# Swapping side chains on a minibinder against a Rieske domain protein

The target, a Rieske domain-containing protein from Candidatus Woykebacteria (possibly one domain of it): MAFIKTIKESELNKGQTKKVLVQDREIALANVNGQIIAFDDTCTHEYCSLSDGELSEFKITCPCHGSQFDIRSGEVLNLPASIPVQTYETKVEDGEVFINV

The starting minibinder, 81 residues long: GLPPRPGESPGEHRERVYLVELRKLRQRLRNKAIHIAHYRRLARETGDRGFARYLRALVREDQRAYRETDQEKRDHIAAAQ

Here is the predicted structure of the unmutated complex.
Amino acid sequence: MAFIKTIKESELNKGQTKKVLVQDREIALANVNGQIIAFDDTCTHEYCSLSDGELSEFKITCPCHGSQFDIRSGEVLNLPASIPVQTYETKVEDGEVFINV
Amino acid sequence: GLPPRPGESPGEHRERVYLVELRKLRQRLRNKAIHIAHYRRLARETGDRGFARYLRALVREDQRAYRETDQEKRDHIAAAQ
């Protein structure tokens, strides 16, 4: 409902995922070849931190039980998770990353 | 920790932290219930006995985790009284 400033684009290297706190929500930011993607940081299976997991292209693998999600859509790619993660619209203005929450 | 907002009193901050944690615990319980129902449905529908066994093991683990999380929620509510 409003774009909220988070971190500088330069703080998030290609291939990196970082957790940010936006209005009491833990949100992961991923940089996939220059595309900044935002999704809930909490795995829907066991609430582990997805930003601590493995990022491969647009796929994030939860470090706890190996659940995988497509970070563009939030859809589950394999068990044990069966609930999608929420994703968020992003924009970059003046080198700053904004998330629509 | 959840940081205080500008202009937020210590009492308002404590209440917000409590409510955020309570919301997280309730969401975890809802998610466990949804997973258990989904795994049971998949286990009934699959013809693969090994996959069904795997899904039923997930149910047992999630039922245990549900009970533990529910106790954590009750403790959290009680500590605020």

Nothing was measured in a lab: every structure and outcome here was a computational prediction.

At one end of the site, the target's Leu21 met the binder's Leu2 and Pro3, while the target's Asp24 formed salt bridges with the binder's Arg5 and Arg16. The binder's first helix then ran past two target loops, Thr44 to Tyr47 and Leu79 to Ile83. Its second helix reached the target's Leu79 and Glu46.

## Round 1: K24L + L58F

As a result of K24L + L58F, predicted affinity decreased, and the starting design remained the running best. On the binder's second helix, Phe58 rested against the target's Pro80, which leucine had only grazed. However, binder position 24 lost its faint contact with the target's Glu26, and the binder's Asn31 lost a hydrogen bond to the target's Thr44 backbone. The added packing may not have repaid those polar losses.

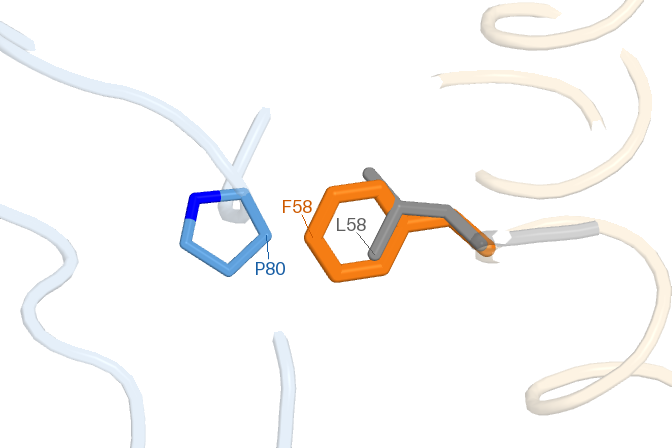
L58F beside the target's Pro80, with the old side chain in gray, the new one in orange and the target in blue. Each close-up shows one of several predicted models, with close polar atoms joined by dashes; a bond that most other predictions lack is treated as absent in the text.

## Round 2: H38N + D62G

Following H38N + D62G, modelled affinity rose above that of the running best, and both swaps were kept. The binder's Asn38 hydrogen-bonded and packed with the target's Ser82, as histidine had. Removing the binder's Asp62 took a negative charge away from the target's Glu46. Relief of that repulsion plausibly outweighed a lost hydrogen bond between the binder's Lys32 and the target's His45 backbone, though neither swap was tested alone.

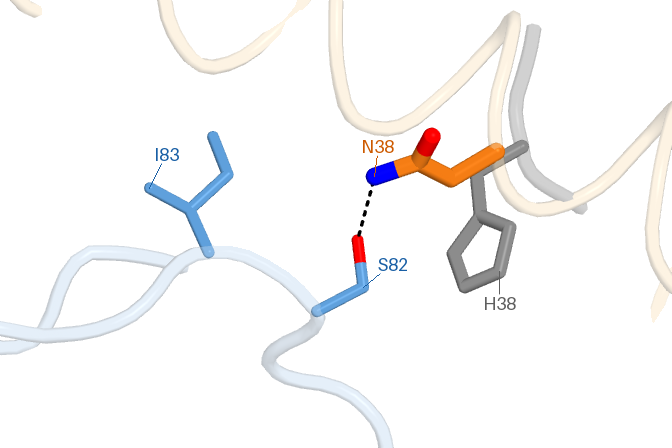
H38N with the target's Ser82 and Ile83.

## Round 3: L42W

Variant L42W showed essentially no change in computed affinity and was set aside. The binder's Leu42 had made no lasting contact, whereas tryptophan reached the target's Ser82. A small polar residue probably offered the large ring little hydrophobic surface to bury.

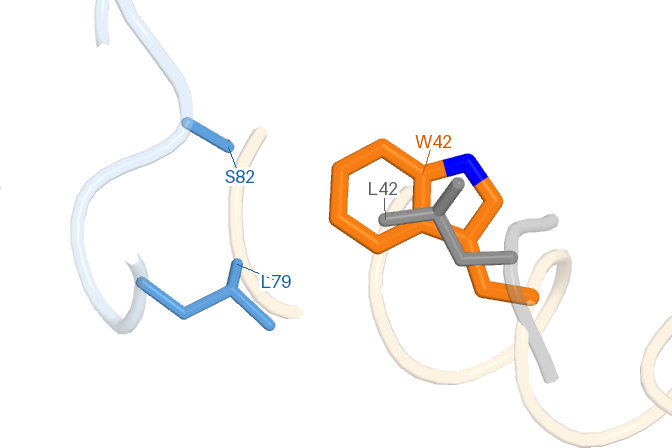
L42W with the target's Leu79 and Ser82.

## Round 4: R5Q + Y39L

In predicted binding, R5Q + Y39L left the binder far inferior to the running best. The variant could not be placed on the target with confidence, so its contacts were unknown. Glutamine lacked the charge that had paired with the target's Asp24, and leucine lacked the ring and hydroxyl of the tyrosine that had engaged the target's Pro80. Either loss could have mattered, and both swaps were discarded.

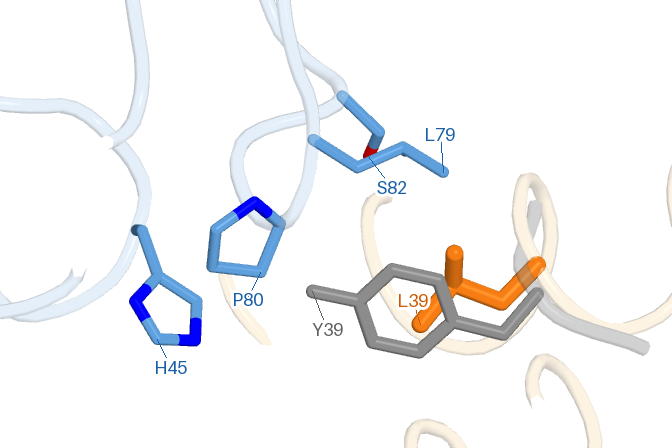
Y39L with the target's His45, Leu79, Pro80 and Ser82.

## Round 5: I34V

With I34V, predicted affinity held, and the running best stayed. Valine at binder position 34 lay against the target's Ile83 just as isoleucine had, suggesting that this hydrophobic contact could spare a methyl group.

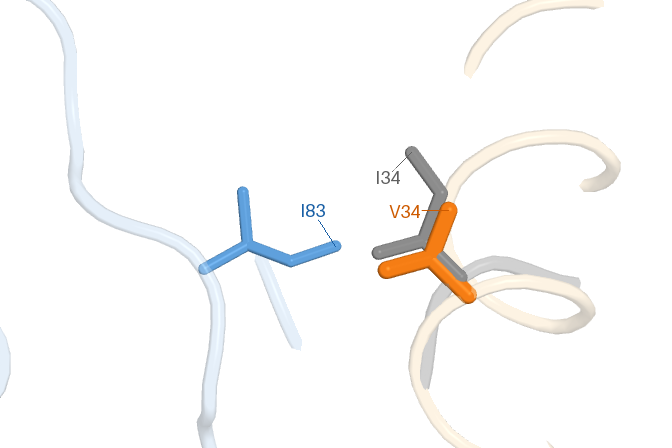
I34V with the target's Ile83.

## Round 6: G47S

After G47S, computed affinity stayed near that of the running best, and the swap was not kept. Neither glycine nor serine in this binder loop made a stable contact with the target, which probably explained the indifference.

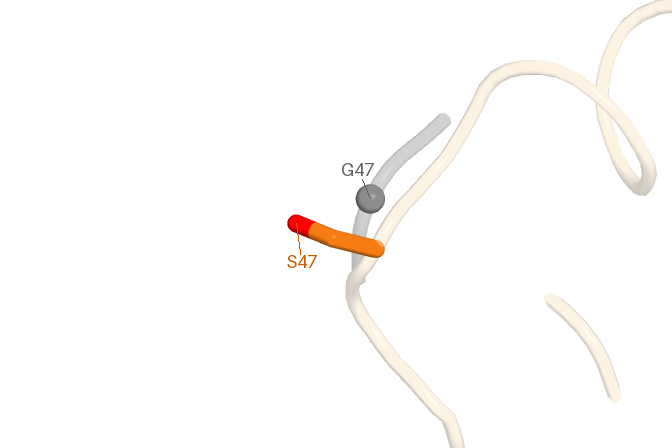
G47S, with no target residue near enough to draw.

## Round 7: G62A

Variant G62A brought a gain in predicted affinity and became the running best. Neither residue at binder position 62 touched the target consistently, so contacts did not explain the gain. Alanine favors helices more than glycine does, and may have steadied the second helix without restoring the negative charge.

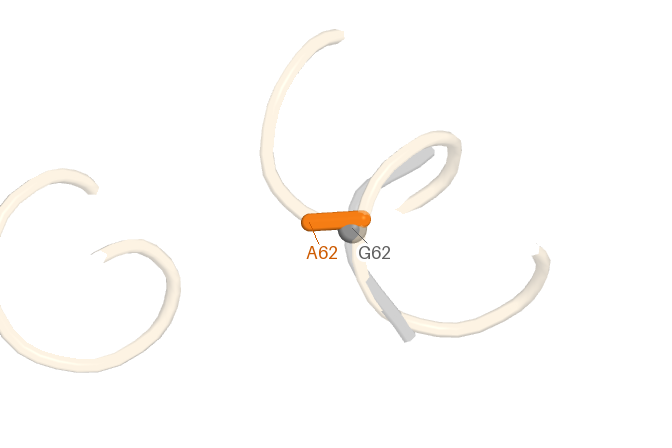
G62A, with no target residue close enough to appear.

## Round 8: R5K + R16L

For binding the target, R5K + R16L was predicted to be far inferior to the running best, and was dropped. Both salt bridges to the target's Asp24 vanished, even though lysine kept a positive charge. The binder's Leu2 also left the target's Leu21, and the binder's Val20 left the target's Asp24. Together, the arginines appeared to hold this end of the interface in place.

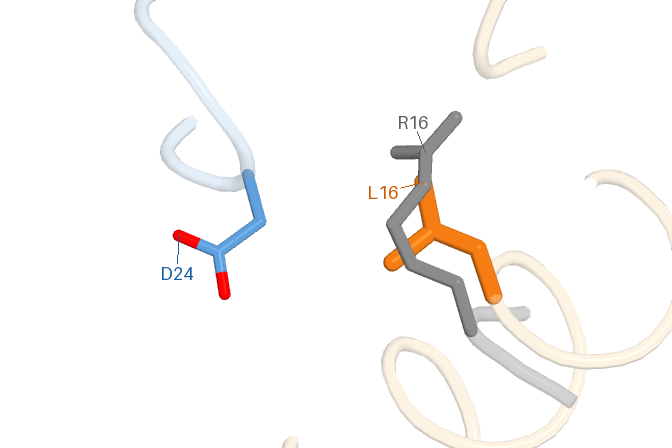
R16L with the target's Asp24.

## Round 9: K32F

With K32F, modelled affinity held, and lysine was retained. Binder position 32 traded a salt bridge with the target's Glu46 for packing against Glu46 and its neighbor Tyr47, while nearby hydrogen bonds to the target's backbone rearranged. The aromatic contact may have roughly replaced the charge pair, or the pair may have been worth little.

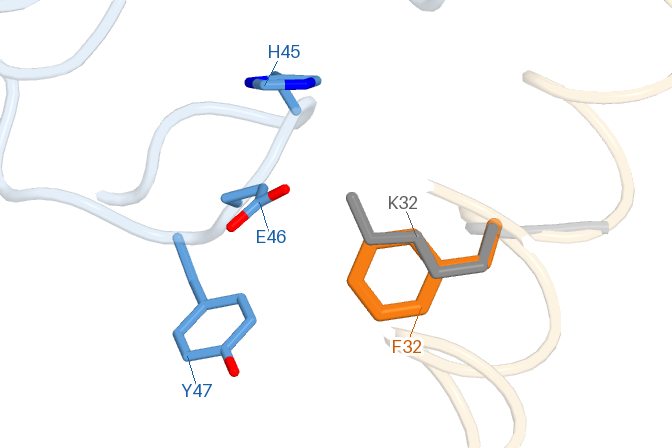
K32F with the target's His45, Glu46 and Tyr47.

## Round 10: V20E + R28K

Following V20E + R28K, expected affinity fell below that of the running best, and neither swap was kept. The binder's Lys28 still lay against the target's Tyr47, as arginine had. Its Glu20, however, only skimmed the target's Asp24, where valine had packed, and its Leu2 and Arg16 lost packing nearby. Repulsion between the two acids was a plausible cause, although R28K could have contributed.

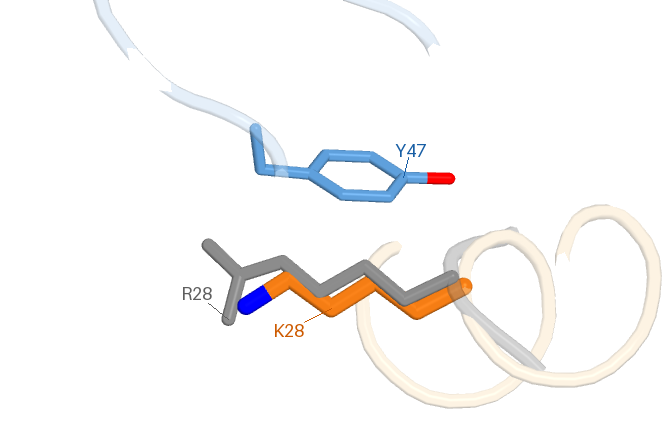
R28K with the target's Tyr47.

## Round 11: R28M + I34F

Variant R28M + I34F showed a loss in computed affinity and was rejected. The binder's Met28 and Phe34 kept their predecessors' target partners, Tyr47 and Ile83, but the binder's Asn38 stopped packing against the target's Ser82. The bulkier ring may have crowded that loop, or arginine may have suited the target's tyrosine better than methionine did. The contacts did not settle which.

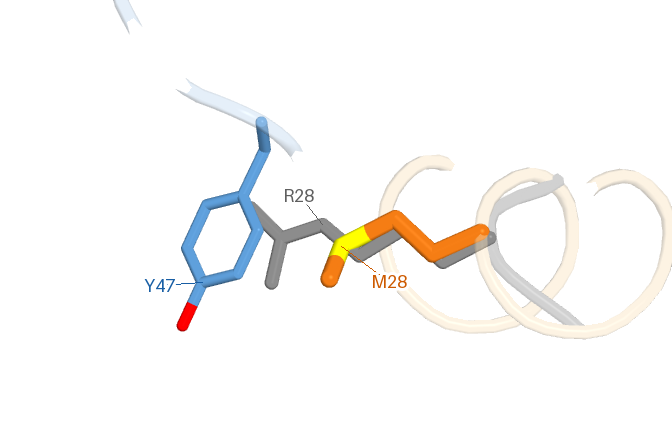
R28M with the target's Tyr47.

## Round 12: R16Q + L42Y

In modelled binding, R16Q + L42Y made the binder inferior to the running best, which stood. The binder's Gln16 lost hold of the target's Asp24, and its Arg5 and Leu2 also lost their contacts in that patch. Its Tyr42 only brushed the target's Leu79 and Ser82, much as leucine had brushed Leu79. Since tryptophan had been tolerated at position 42, the missing arginine was the likelier cause.

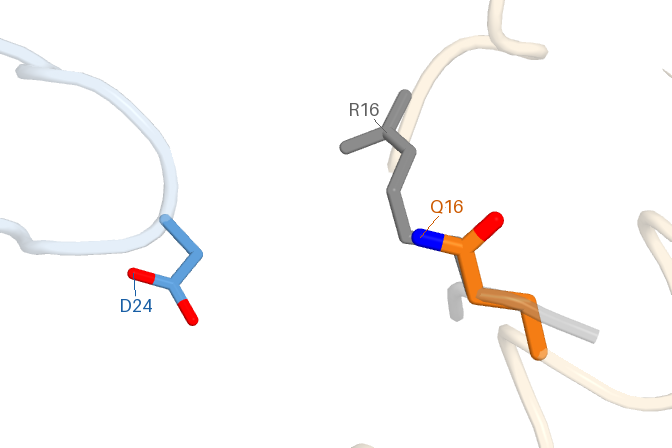
R16Q with the target's Asp24.

## Round 13: Q27R + H35N

As a result of Q27R + H35N, predicted affinity increased, and both swaps were carried forward. The binder's Arg27 made a glancing contact with the target's Asp40, where glutamine had had no steady partner.

The binder's His35 had packed broadly across both target loops. The smaller Asn35 packed only against the target's Ile83, but kept the hydrogen bonds to its Ser82 and added one to its Thr44 backbone. The binder's Asn38 also gained a bond to the target's Ser82 backbone. A better-fitting polar network, attraction to Asp40, or both could have produced the gain.

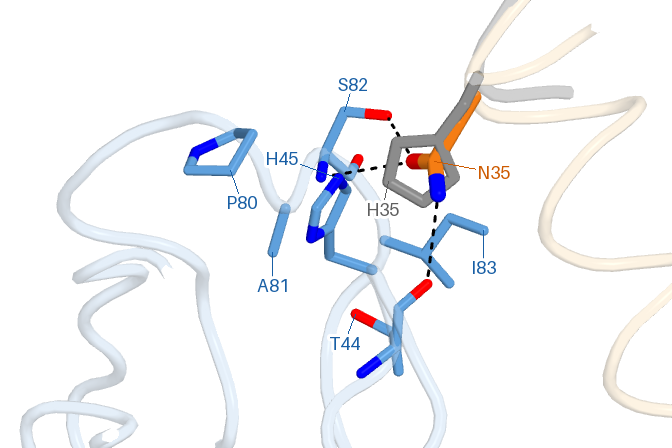
H35N with the target's Thr44, His45 and Pro80 to Ile83.

## Round 14: K24L + Y39F

After K24L + Y39F, computed affinity fell far below that of the running best, and the pair was dropped. The binder's Lys24 had by then formed a salt bridge with the target's Glu26, which leucine could not make. The binder's Phe39 still rested on the target's Pro80 but, lacking a hydroxyl, lost the hydrogen bond to its backbone. The binder's Asn35 also lost part of its grip on the target's Ser82 and Ile83. These losses probably accounted for the fall, though neither swap was isolated.

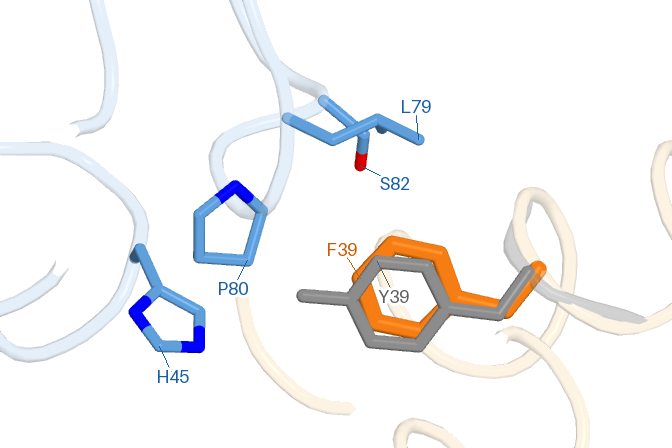
Y39F with the target's His45, Leu79, Pro80 and Ser82.

## Round 15: R27P

Variant R27P showed a large loss in predicted affinity and was discarded. Binder position 27 exchanged a faint contact with the target's Asp40 for one with its Tyr47, to which the binder's Arg28 backbone now hydrogen-bonded. Those small changes hardly explained the result. More likely, proline, with its rigid ring and missing amide hydrogen, distorted the helix carrying most of the interface.

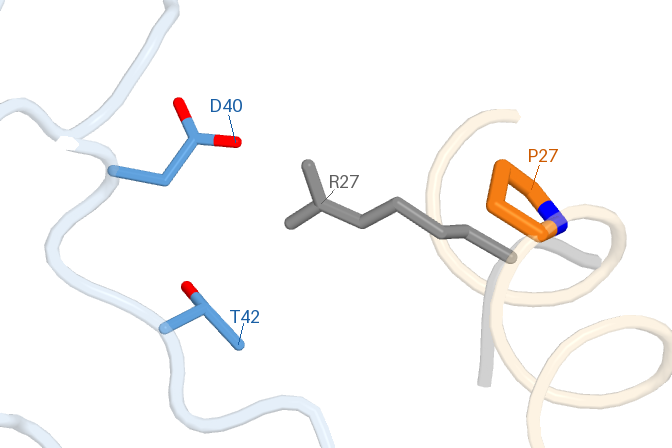
R27P with the target's Asp40 and Thr42.

## Round 16: V20L + K32A

In expected binding, V20L + K32A put the binder on par with the running best, and was not adopted. The binder's Leu20 packed against the target's Asp24 as valine had, while its Ala32 gave up the salt bridge to the target's Glu46. The binder's Pro3 also left the target's Leu21, and its Lys24 lost the bridge to the target's Glu26. These contacts seemed dispensable, unless the larger leucine compensated. That pointed tentatively to the missing hydroxyl as the greater problem in round 14.

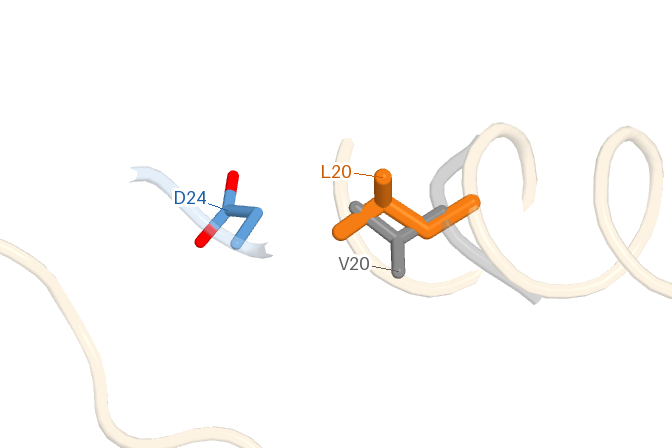
V20L with the target's Asp24.

## Round 17: P3F + N35Y

With P3F + N35Y, predicted affinity decreased sharply, and the running best was unchanged. No reliable binding arrangement emerged. The binder's Pro3 had lain against the target's Leu21, and its Asn35 had linked the target's Thr44 and Ser82. Tyrosine may have been too large for a space that accepted histidine and asparagine, though replacing proline could also have disturbed the binder's opening loop.

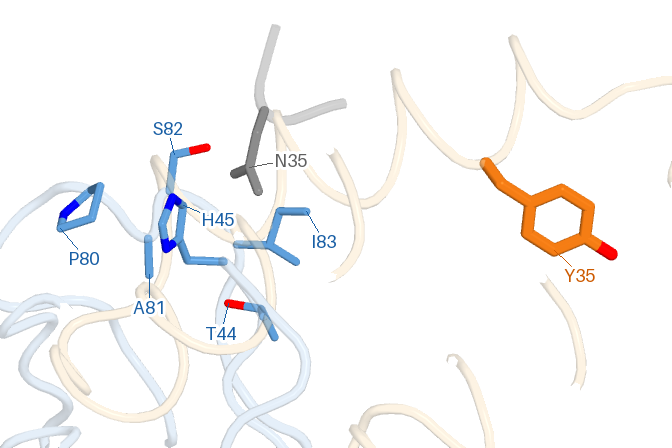
N35Y laid onto the earlier design's pose, with the target's Thr44, His45 and Pro80 to Ile83.

## The resulting design

The overall best design came from round 13: GLPPRPGESPGEHRERVYLVELRKLRRRLRNKAINIANYRRLARETGDRGFARYLRALVREAQRAYRETDQEKRDHIAAAQ

It differed from the start by Q27R + H35N + H38N + D62A. Its predicted binding was far better, and its interface was modelled with confidence.

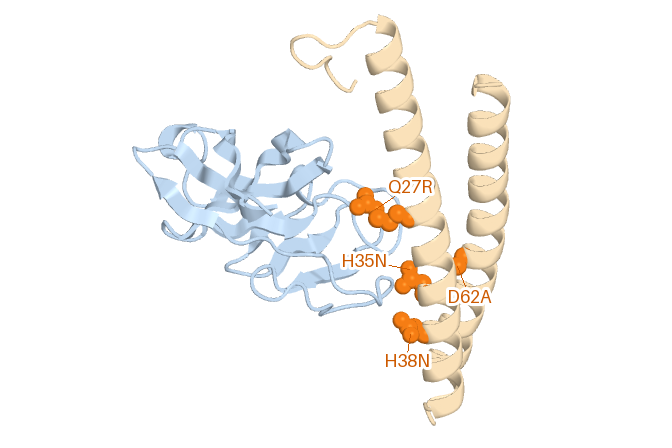
The whole final complex, with the target in pale blue, the binder in pale orange and the side chains that differ from the start as orange spheres.

## What this target wanted from a binder

The predictions favored two anchoring regions. In one, arginines at binder positions 5 and 16 paired with the target's Asp24, supported by valine or leucine at binder position 20. In the other, the binder's Asn35, Asn38 and Tyr39 hydrogen-bonded to the target's Thr44, Ser82 and Pro80, largely through the target's backbone, while isoleucine or valine at binder position 34 covered the target's Ile83.

Between these regions, the favored binder carried Lys24, Arg27 and Arg28 facing the target's Glu26, Asp40 and Tyr47, though their individual worth remained uncertain. Binder position 62 did best with a small, neutral, helix-forming alanine, and positions 32, 42 and 47 tolerated change.

The predictions disfavored proline within the first helix. With less certainty, because those swaps came in pairs, they also argued against acids facing the target's Asp24 or Glu46, bulkier rings at binder positions 34 and 35, and removal of the binder's anchoring arginines or Tyr39 hydroxyl.